Q: How does a nanobody grip a site made of exposed strands and acidic loops, where polar groups need partners to replace the water they lose? The target is a DUF1508 domain-containing protein from Roseobacteraceae.

Target sequence: MAWRMIEQHESADGAARVALQTDGSGHYRYVLSTIADDAGWTITETSHLYGWRGPCLNDAKRALQLQGASGVES

Starting nanobody: EVQLVESGGGLVQAGGSLRLSCAASGFTFSDYHMDWYRQAPGKQRVVVASISISDSTRYSNSVKGRFTISRDNAKNTVYLQMNSLKPEDTAVYYCAARPLWYREGEPWQYWGQGTQVTVSS

In silico complex, binder last:
């Protein structure tokens, strides 16, 4: 199963990003990452599979907002 | 037609200072996070400073307290003030721009061509 990124969003503070991915077979997921000082980007969450892009994207954006908008460094 | 052009590099003695500039064009500068990376010979390119669209800054531990990143959205320019330079800071310094959002088929980030900084002991 090969995952392809179809869009990515970064938080306004630049400390978090979420990638929306599809396998091309009707499955979607999001992958949330945070940037660490000297370690670069680290995956902090990989979602369960979704059957629809919309719900996956909504959850992805919510997860990103909780990381970036709160001002808490993960 | 995105362009990032670094300037301000050169040869400097240890303990000295340099200010790097990166002039940007071809995109809406205020919508991009900006980074400075460096690459020493034989090593991988690593981020040393970042400034977000909300002016949040981040530094690697190796430069924290010595380097300051800033941006001027009116001039489409990001700066790196480098103080108390050490020989270990010798590297090619690259400016990079990261979009707030990315769609498939676009580069993850844009790069300048780099400017050499050499710190002699």
């Amino acid at each position: 199963m090969a995952w392809r990124m179809i869009e990515q969003h970064e938080s306004a503070d630049g400390a978090a990003r979420v990638a929306l991915q599809t396998d091309g077979s009707g499955h979607y997921r999001y992958v949330l990452s945070t940037i660490a000082d000297d370690a670069g980007w680290t995956i902090t969450e990989t979602s369960h599979l979704y059957g629809w892009r919309g719900p996956c994207l909504n959850d992805a954006k919510r997860a990103l907002q909780l990381q970036g908008a709160s001002g808490v460094e993960s | 037609e995105v362009q990032l052009v670094e300037s301000g590099g050169g040869l400097v003695q240890a303990g000295g200072s340099l200010r790097l500039s990166c002039a940007a064009s071809g995109f809406t500068f205020s919508d991009y996070h900006m980074d400075w990376y460096r690459q020493a010979p034989g090593k991988q390119r690593v981020v040393v400073a970042s400034i977000s669209i909300s002016d949040s800054t981040r530094y690697s531990n190796s430069v924290k307290g010595r380097f300051t990143i800033s941006r001027d959205n009116a001039k489409n320019t990001v700066y790196l003030q480098m103080n108390s330079l050490k020989p270990e800071d010798t590297a090619v310094y690259y400016c990079a721009a990261r979009p707030l959002w990315y769609r498939e088929g676009e580069p993850w980030q844009y790069w300048g061509q780099g400017t050499q900084v050499t710190v002699s002991s």

A: Every structure and binding effect here is computed rather than measured. Numbering runs sequentially along each chain, without an antibody scheme. Each mutant alters the working design, meaning the best nanobody so far.

Q: In CDR2, S54 hydrogen-bonds to the backbone of target A12, while L100 in CDR3 pairs backbones with target E10. Would I regret ordering S54W/L100Y?

A: Probably; predicted binding gets worse. No reliable pose emerges, so crowding by either larger ring is only a guess.

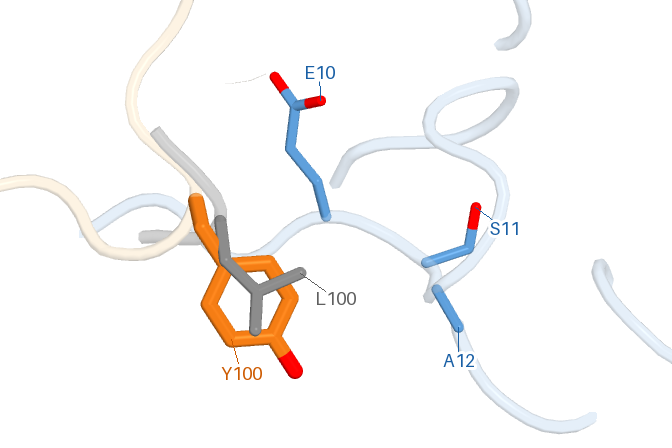
L100Y beside target E10, S11 and A12, with the old side chain gray, the new one orange and target residues blue. These views use one predicted model apiece and draw its polar contacts as dashes; some don't hold up in repeat predictions, and the text doesn't count them.

Q: R58 in CDR2 rests against target I35. What does R58A mean for binding?

A: Reduced binding is predicted, with no dependable structure. Alanine may give up both useful packing and a positive charge suited to this acidic surface.

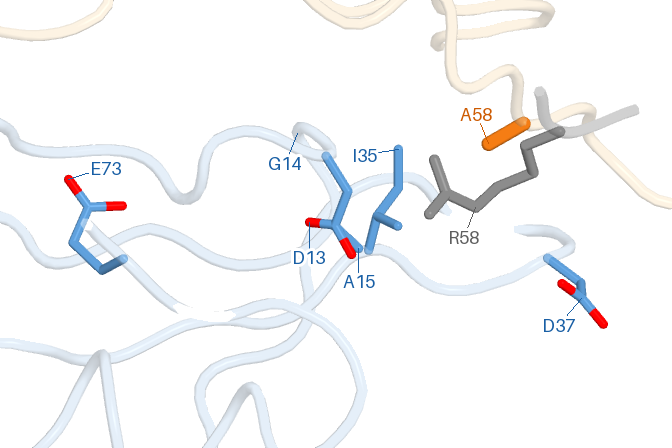
R58A with target residues including D13, I35 and D37.

Q: Near the binder's S54, which bonds to target A12, S56 touches target D13. Does S54I/S56K match, exceed or fall short of the working design?

A: It exceeds it in predicted binding and is carried forward. I54 lies against target A12 and D13, and K56 touches D13, although the serine's bonds to A12 and the binder H33 bond to target E10 disappear. Added nonpolar contact or positive charge near aspartate could explain the gain; neither is isolated.

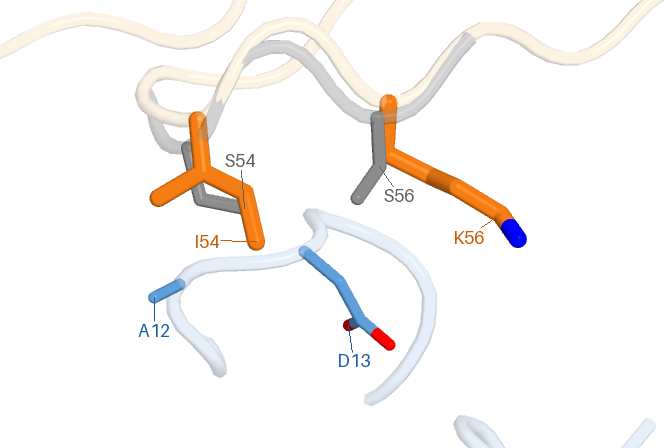
S54I/S56K beside target A12 and D13.

Q: I54 now covers target A12 and D13, and W101 in CDR3 meets target H9. Is I54W/W101A likely to reinforce the interaction?

A: No, it is predicted to undermine it. Without a trustworthy pose, excess bulk at 54 cannot be separated from lost packing at 101.

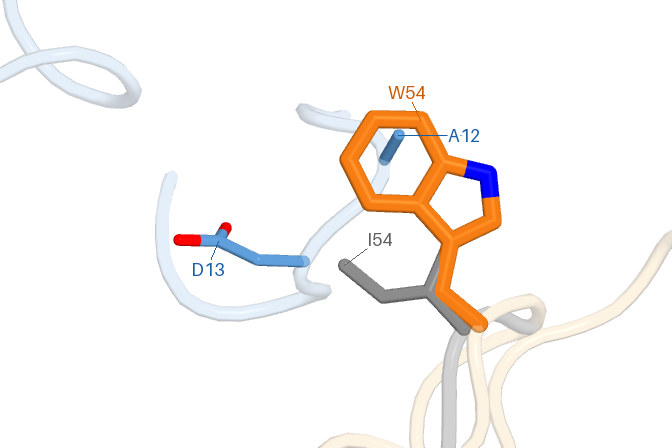
I54W beside target A12 and D13.

Q: K56 leans on target D13. What is your best estimate for K56R?

A: Binding is preserved, by this estimate, and lysine stays. Arginine only grazes D13, suggesting that close packing here matters little.

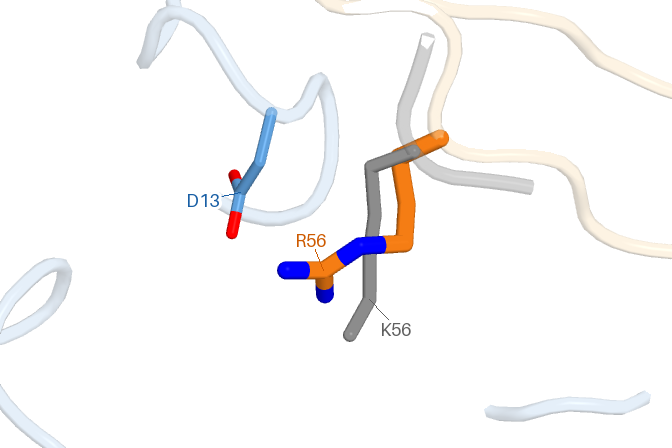
K56R beside target D13.

Q: I53 in CDR2 touches target A12. E104 in CDR3 forms a salt bridge with target R4 and pairs backbones with I6. Would I regret I53L/E104P?

A: Probably; computed binding worsens, and the pose is uncertain. Proline lacks both the charge and a backbone NH, which could disrupt those contacts, though I53L may contribute.

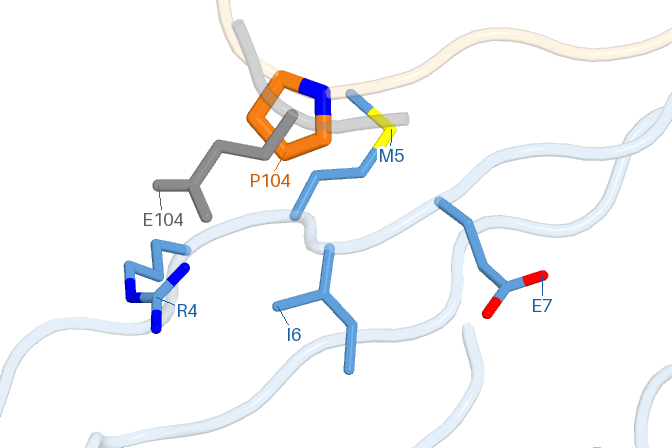
E104P beside target R4, M5, I6 and E7.

Q: H33 in CDR1 sits against target E10, A12 and G14 and hydrogen-bonds to the S11 backbone. How would you summarise H33Y?

A: Greatly reduced binding is predicted. No convincing arrangement emerges, but tyrosine may be too large to sit comfortably against this loop.

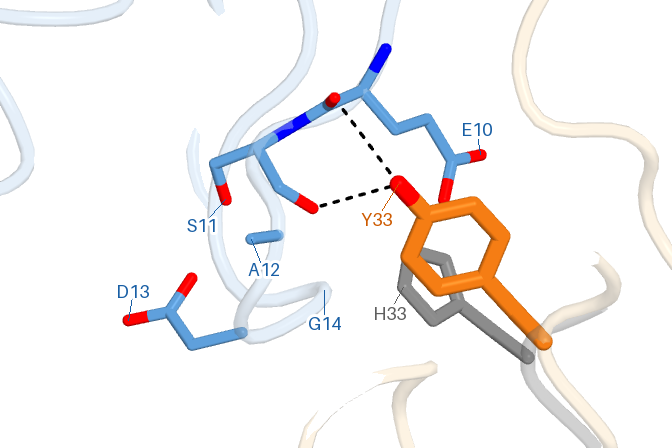
H33Y beside target residues E10 through G14.

Q: L100 holds target E10 through its backbone. Does L100F retain the working design's binding?

A: It falls short in the prediction. Phenylalanine keeps that bond and adds packing against target E10 and S11, while binder H33 regains its E10 bond. However, Y102 loses packing with target M5, and E104 with target R4, so accommodating the ring may displace the rest of CDR3.

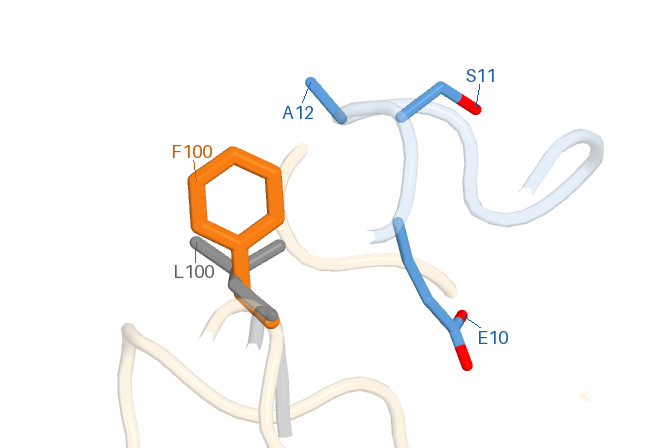
L100F beside target E10, S11 and A12.

Q: Is I54D likely to reinforce binding where isoleucine meets target A12 and D13?

A: No, binding is expected to suffer. The pose is unresolved, but aspartate plausibly sacrifices nonpolar contact and repels D13.

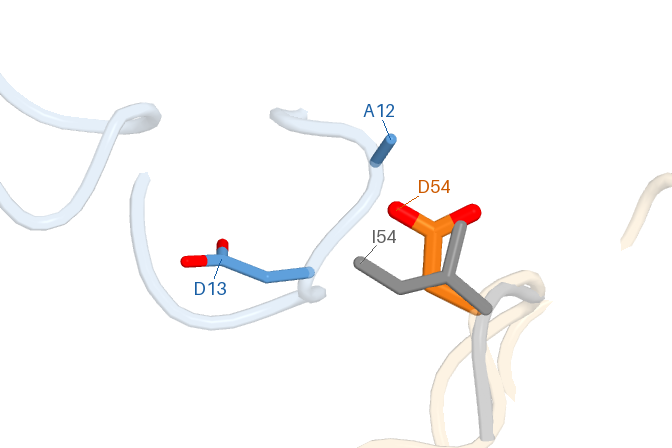
I54D beside target A12 and D13.

Q: Y102 in CDR3 contacts target M5 and Q8, with a backbone pairing and another hydrogen bond to Q8. Does Y102W strengthen, weaken or preserve binding?

A: It strengthens it greatly, by this estimate, and joins the working design. Tryptophan keeps the backbone pairing and spreads across target M5, I6, E7 and Q8. Broader coverage of the strand apparently outweighs losing the other hydrogen bond.

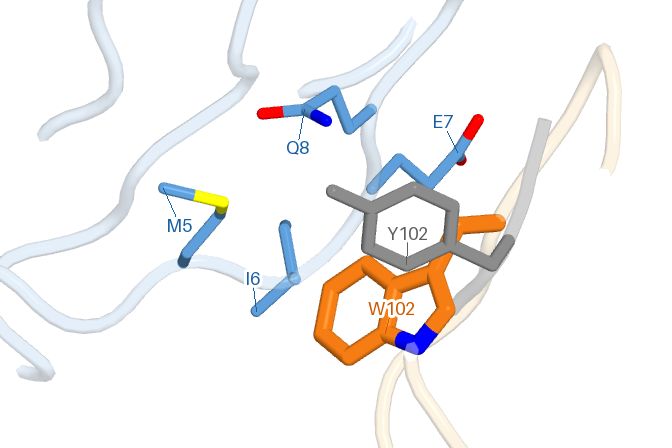
Y102W beside target M5, I6, E7 and Q8.

Q: W108 in CDR3 also touches target M5 and Q8. Would I regret ordering W108L?

A: No, predicted binding improves, and the mutation is kept. Leucine touches only M5, and binder L100 loses its recently gained packing against target E10. These contacts do not explain the improvement; perhaps a smaller residue fits better alongside W102.

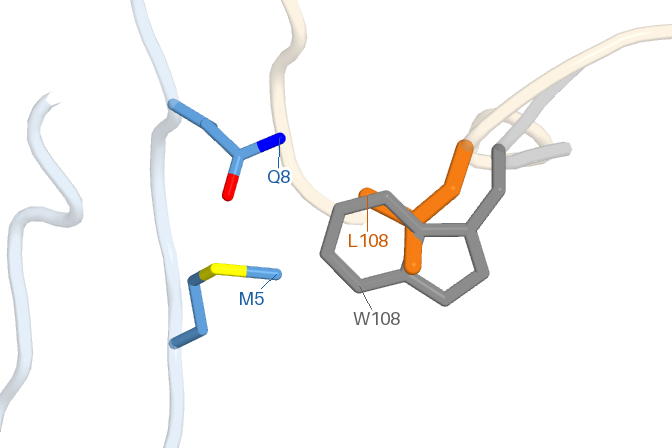
W108L beside target M5 and Q8.

Q: H33 still contacts target E10, S11, A12 and G14. What is the consequence of H33Y in this background?

A: Reduced binding, as modelled. Tyrosine bonds to the E10 and S11 backbones but loses A12, and binder R58 loses a hydrogen bond to the target I35 backbone. Extra bonding at 33 seemingly cannot compensate for a poorer fit.

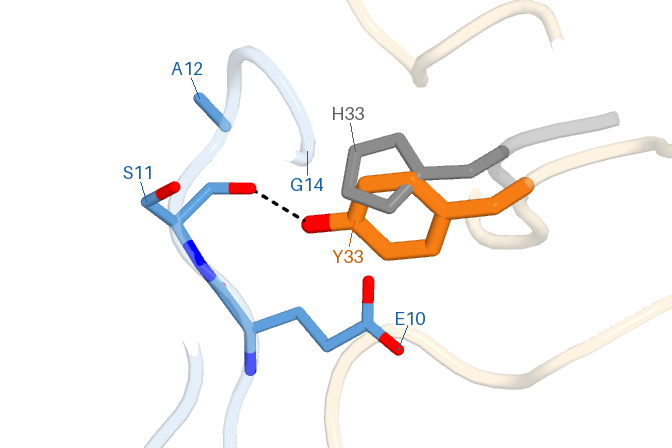
H33Y beside target E10, S11, A12 and G14.

Q: With H33 against that loop and L100 paired with target E10, how does H33F/L100P compare with the working design?

A: Its predicted binding falls short. Proline keeps the backbone bond, and phenylalanine keeps the packing without the S11 bond. Elsewhere, R58 trades its bond to target I35 for contact with D37, framework N61 loses its backbone bond to target D38, and L108 leaves target M5. Either mutation might shift the binder.

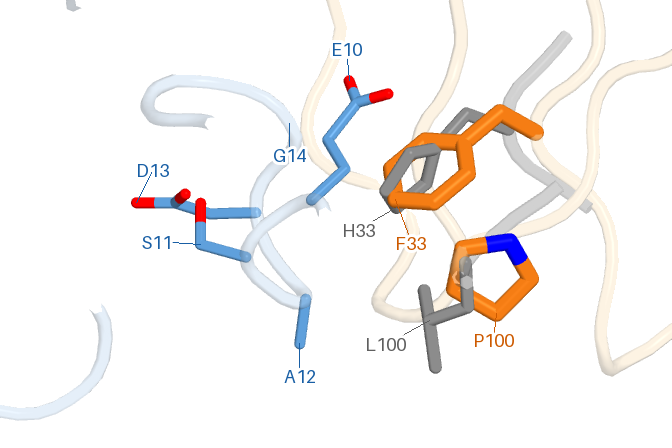
H33F/L100P beside target residues E10 through G14.

Q: S52 in CDR2 bonds to the target A12 backbone and touches D13. Is S52R likely to reinforce the interaction?

A: No, it is predicted to undermine it severely. Arginine bonds to the D13 backbone instead and touches target D13 and G14, while binder K56 loses D13 and R58 loses its I35 bond. Small size probably matters more here than complementary charge.

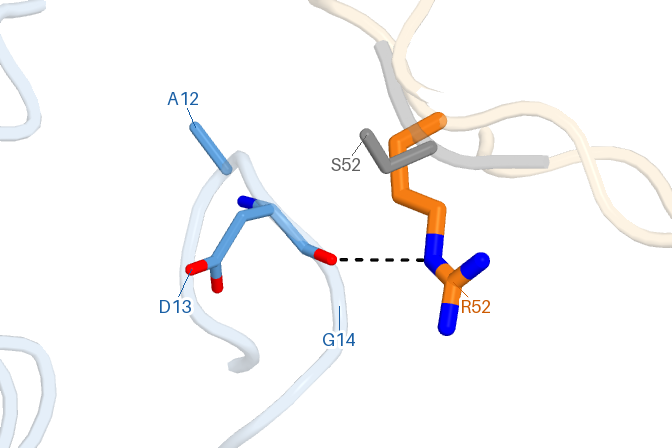
S52R beside target A12, D13 and G14.

Q: What is your estimate for H33L, given histidine's contacts from target E10 to G14?

A: Predicted binding is preserved, and histidine stays. Leucine touches only E10; binder L100 gains packing there, and R58 loses its bond to target I35. Histidine's S11 bond thus looks dispensable, pointing to bulk or shape as the trouble with larger rings.

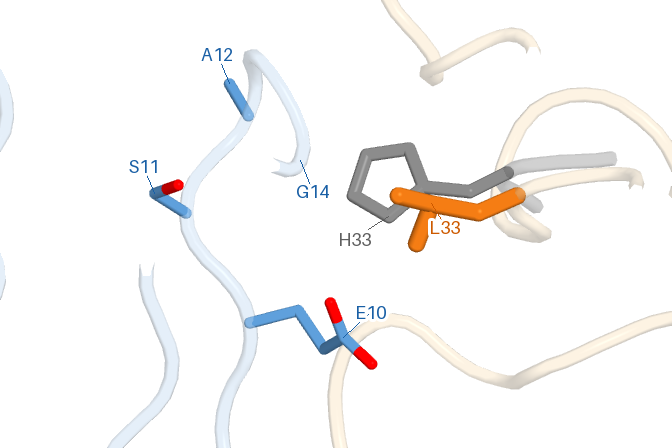
H33L beside target E10, S11, A12 and G14.

Q: Would I regret S52K, which replaces the serine bonded to target A12?

A: Probably; computed binding gets far worse. Lysine touches target D13 and G14 but loses the A12 bond. Despite some new contacts elsewhere, binder I53 and K56 both leave the target loop, suggesting that a long side chain pushes CDR2 out of place.

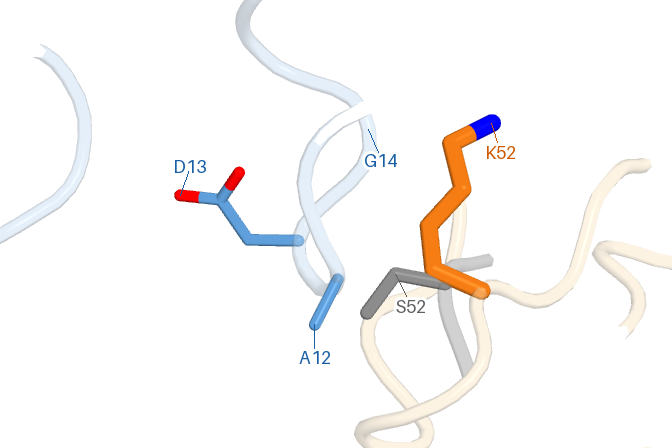
S52K beside target A12, D13 and G14.

Q: R98 in CDR3 forms a salt bridge with target E10. How would you summarise R98D?

A: Sharply reduced binding is predicted, with no credible pose. Reversing the charge probably turns attraction to E10 into repulsion.

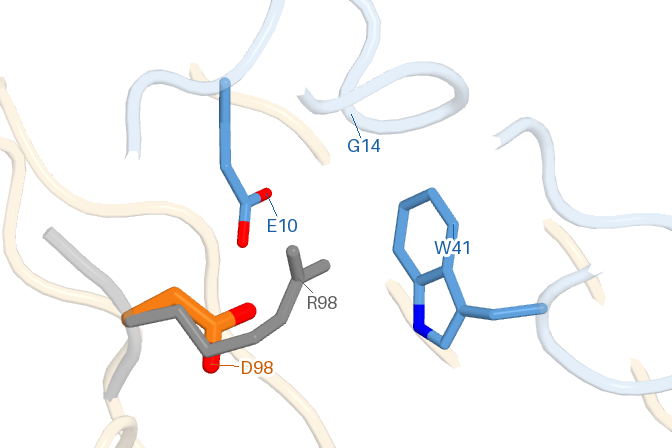
R98D laid onto the earlier design's pose, with target E10, G14 and W41.

Q: E104 lies against target R4 and I6, forming a salt bridge with the arginine. Does E104Y retain, exceed or fall short of the working design's binding?

A: It falls short, as modelled. Tyrosine keeps the backbone bond and packing with I6 but loses R4, and binder R58 loses its bond to target I35. The missing salt bridge is the likely cost.

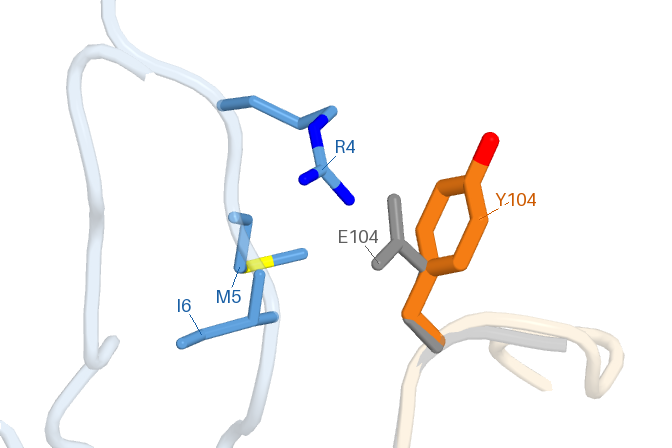
E104Y beside target R4, M5 and I6.

Q: K56 touches target D13, and W101 rests on target H9. Is K56H/W101S likely to reinforce binding?

A: No, predicted binding stays about level, so neither is adopted. Histidine touches D13 and bonds to its backbone, serine bonds to H9, and binder R58 loses its bond to target I35. New polar contacts may offset the lost charge and packing.

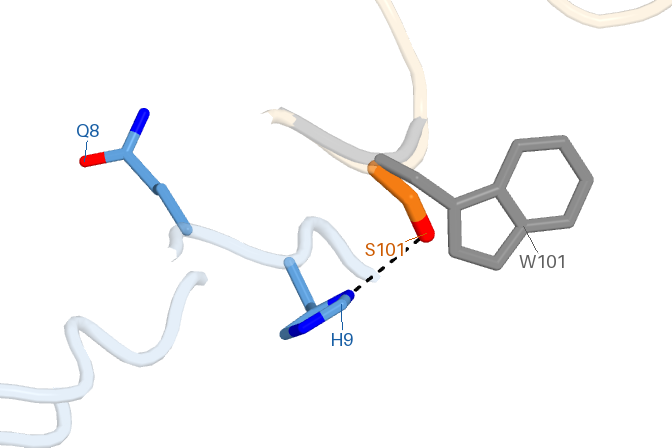
W101S beside target Q8 and H9.

Q: Which design comes out best overall?

A: The one carrying S54I/S56K/Y102W/W108L, with a confidently modelled interface and far better predicted binding than the start.

Final nanobody: EVQLVESGGGLVQAGGSLRLSCAASGFTFSDYHMDWYRQAPGKQRVVVASISIIDKTRYSNSVKGRFTISRDNAKNTVYLQMNSLKPEDTAVYYCAARPLWWREGEPLQYWGQGTQVTVSS

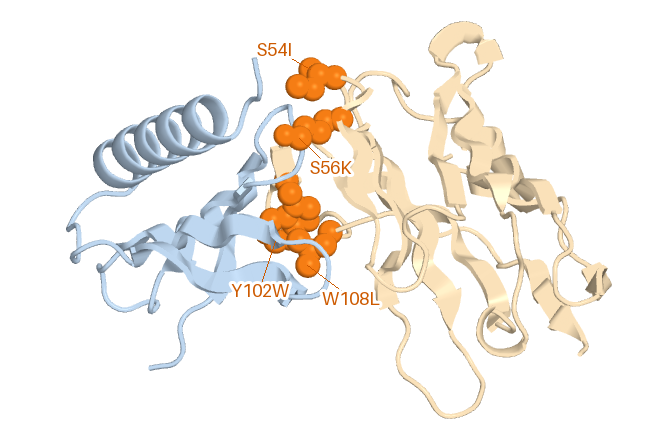
The whole final complex, with the target pale blue, the binder pale orange and side chains that differ from the start as orange spheres.

Q: What does this target want from a binder?

A: The predictions favor a CDR3 that pairs backbones with the target strand through positions 100, 102 and 104. They prefer a broad tryptophan at 102, leucine over the aromatics tried at 100 and 108, and complementary charges: R98 for target E10, and E104 for target R4.

Around target A12 and D13, they favor a small serine at binder position 52 and the combination of nonpolar I54 with K56, where arginine also serves. Position 33 accepts histidine or leucine. R58 is worth keeping against target I35 to D37, while framework N61 and K64 contact target D38 and D37 but remain untested.

They disfavor long basic residues at 52, acids at 54 or 98, and tyrosine at 33 or 104. An added local contact is a poor guide when neighboring residues lose theirs.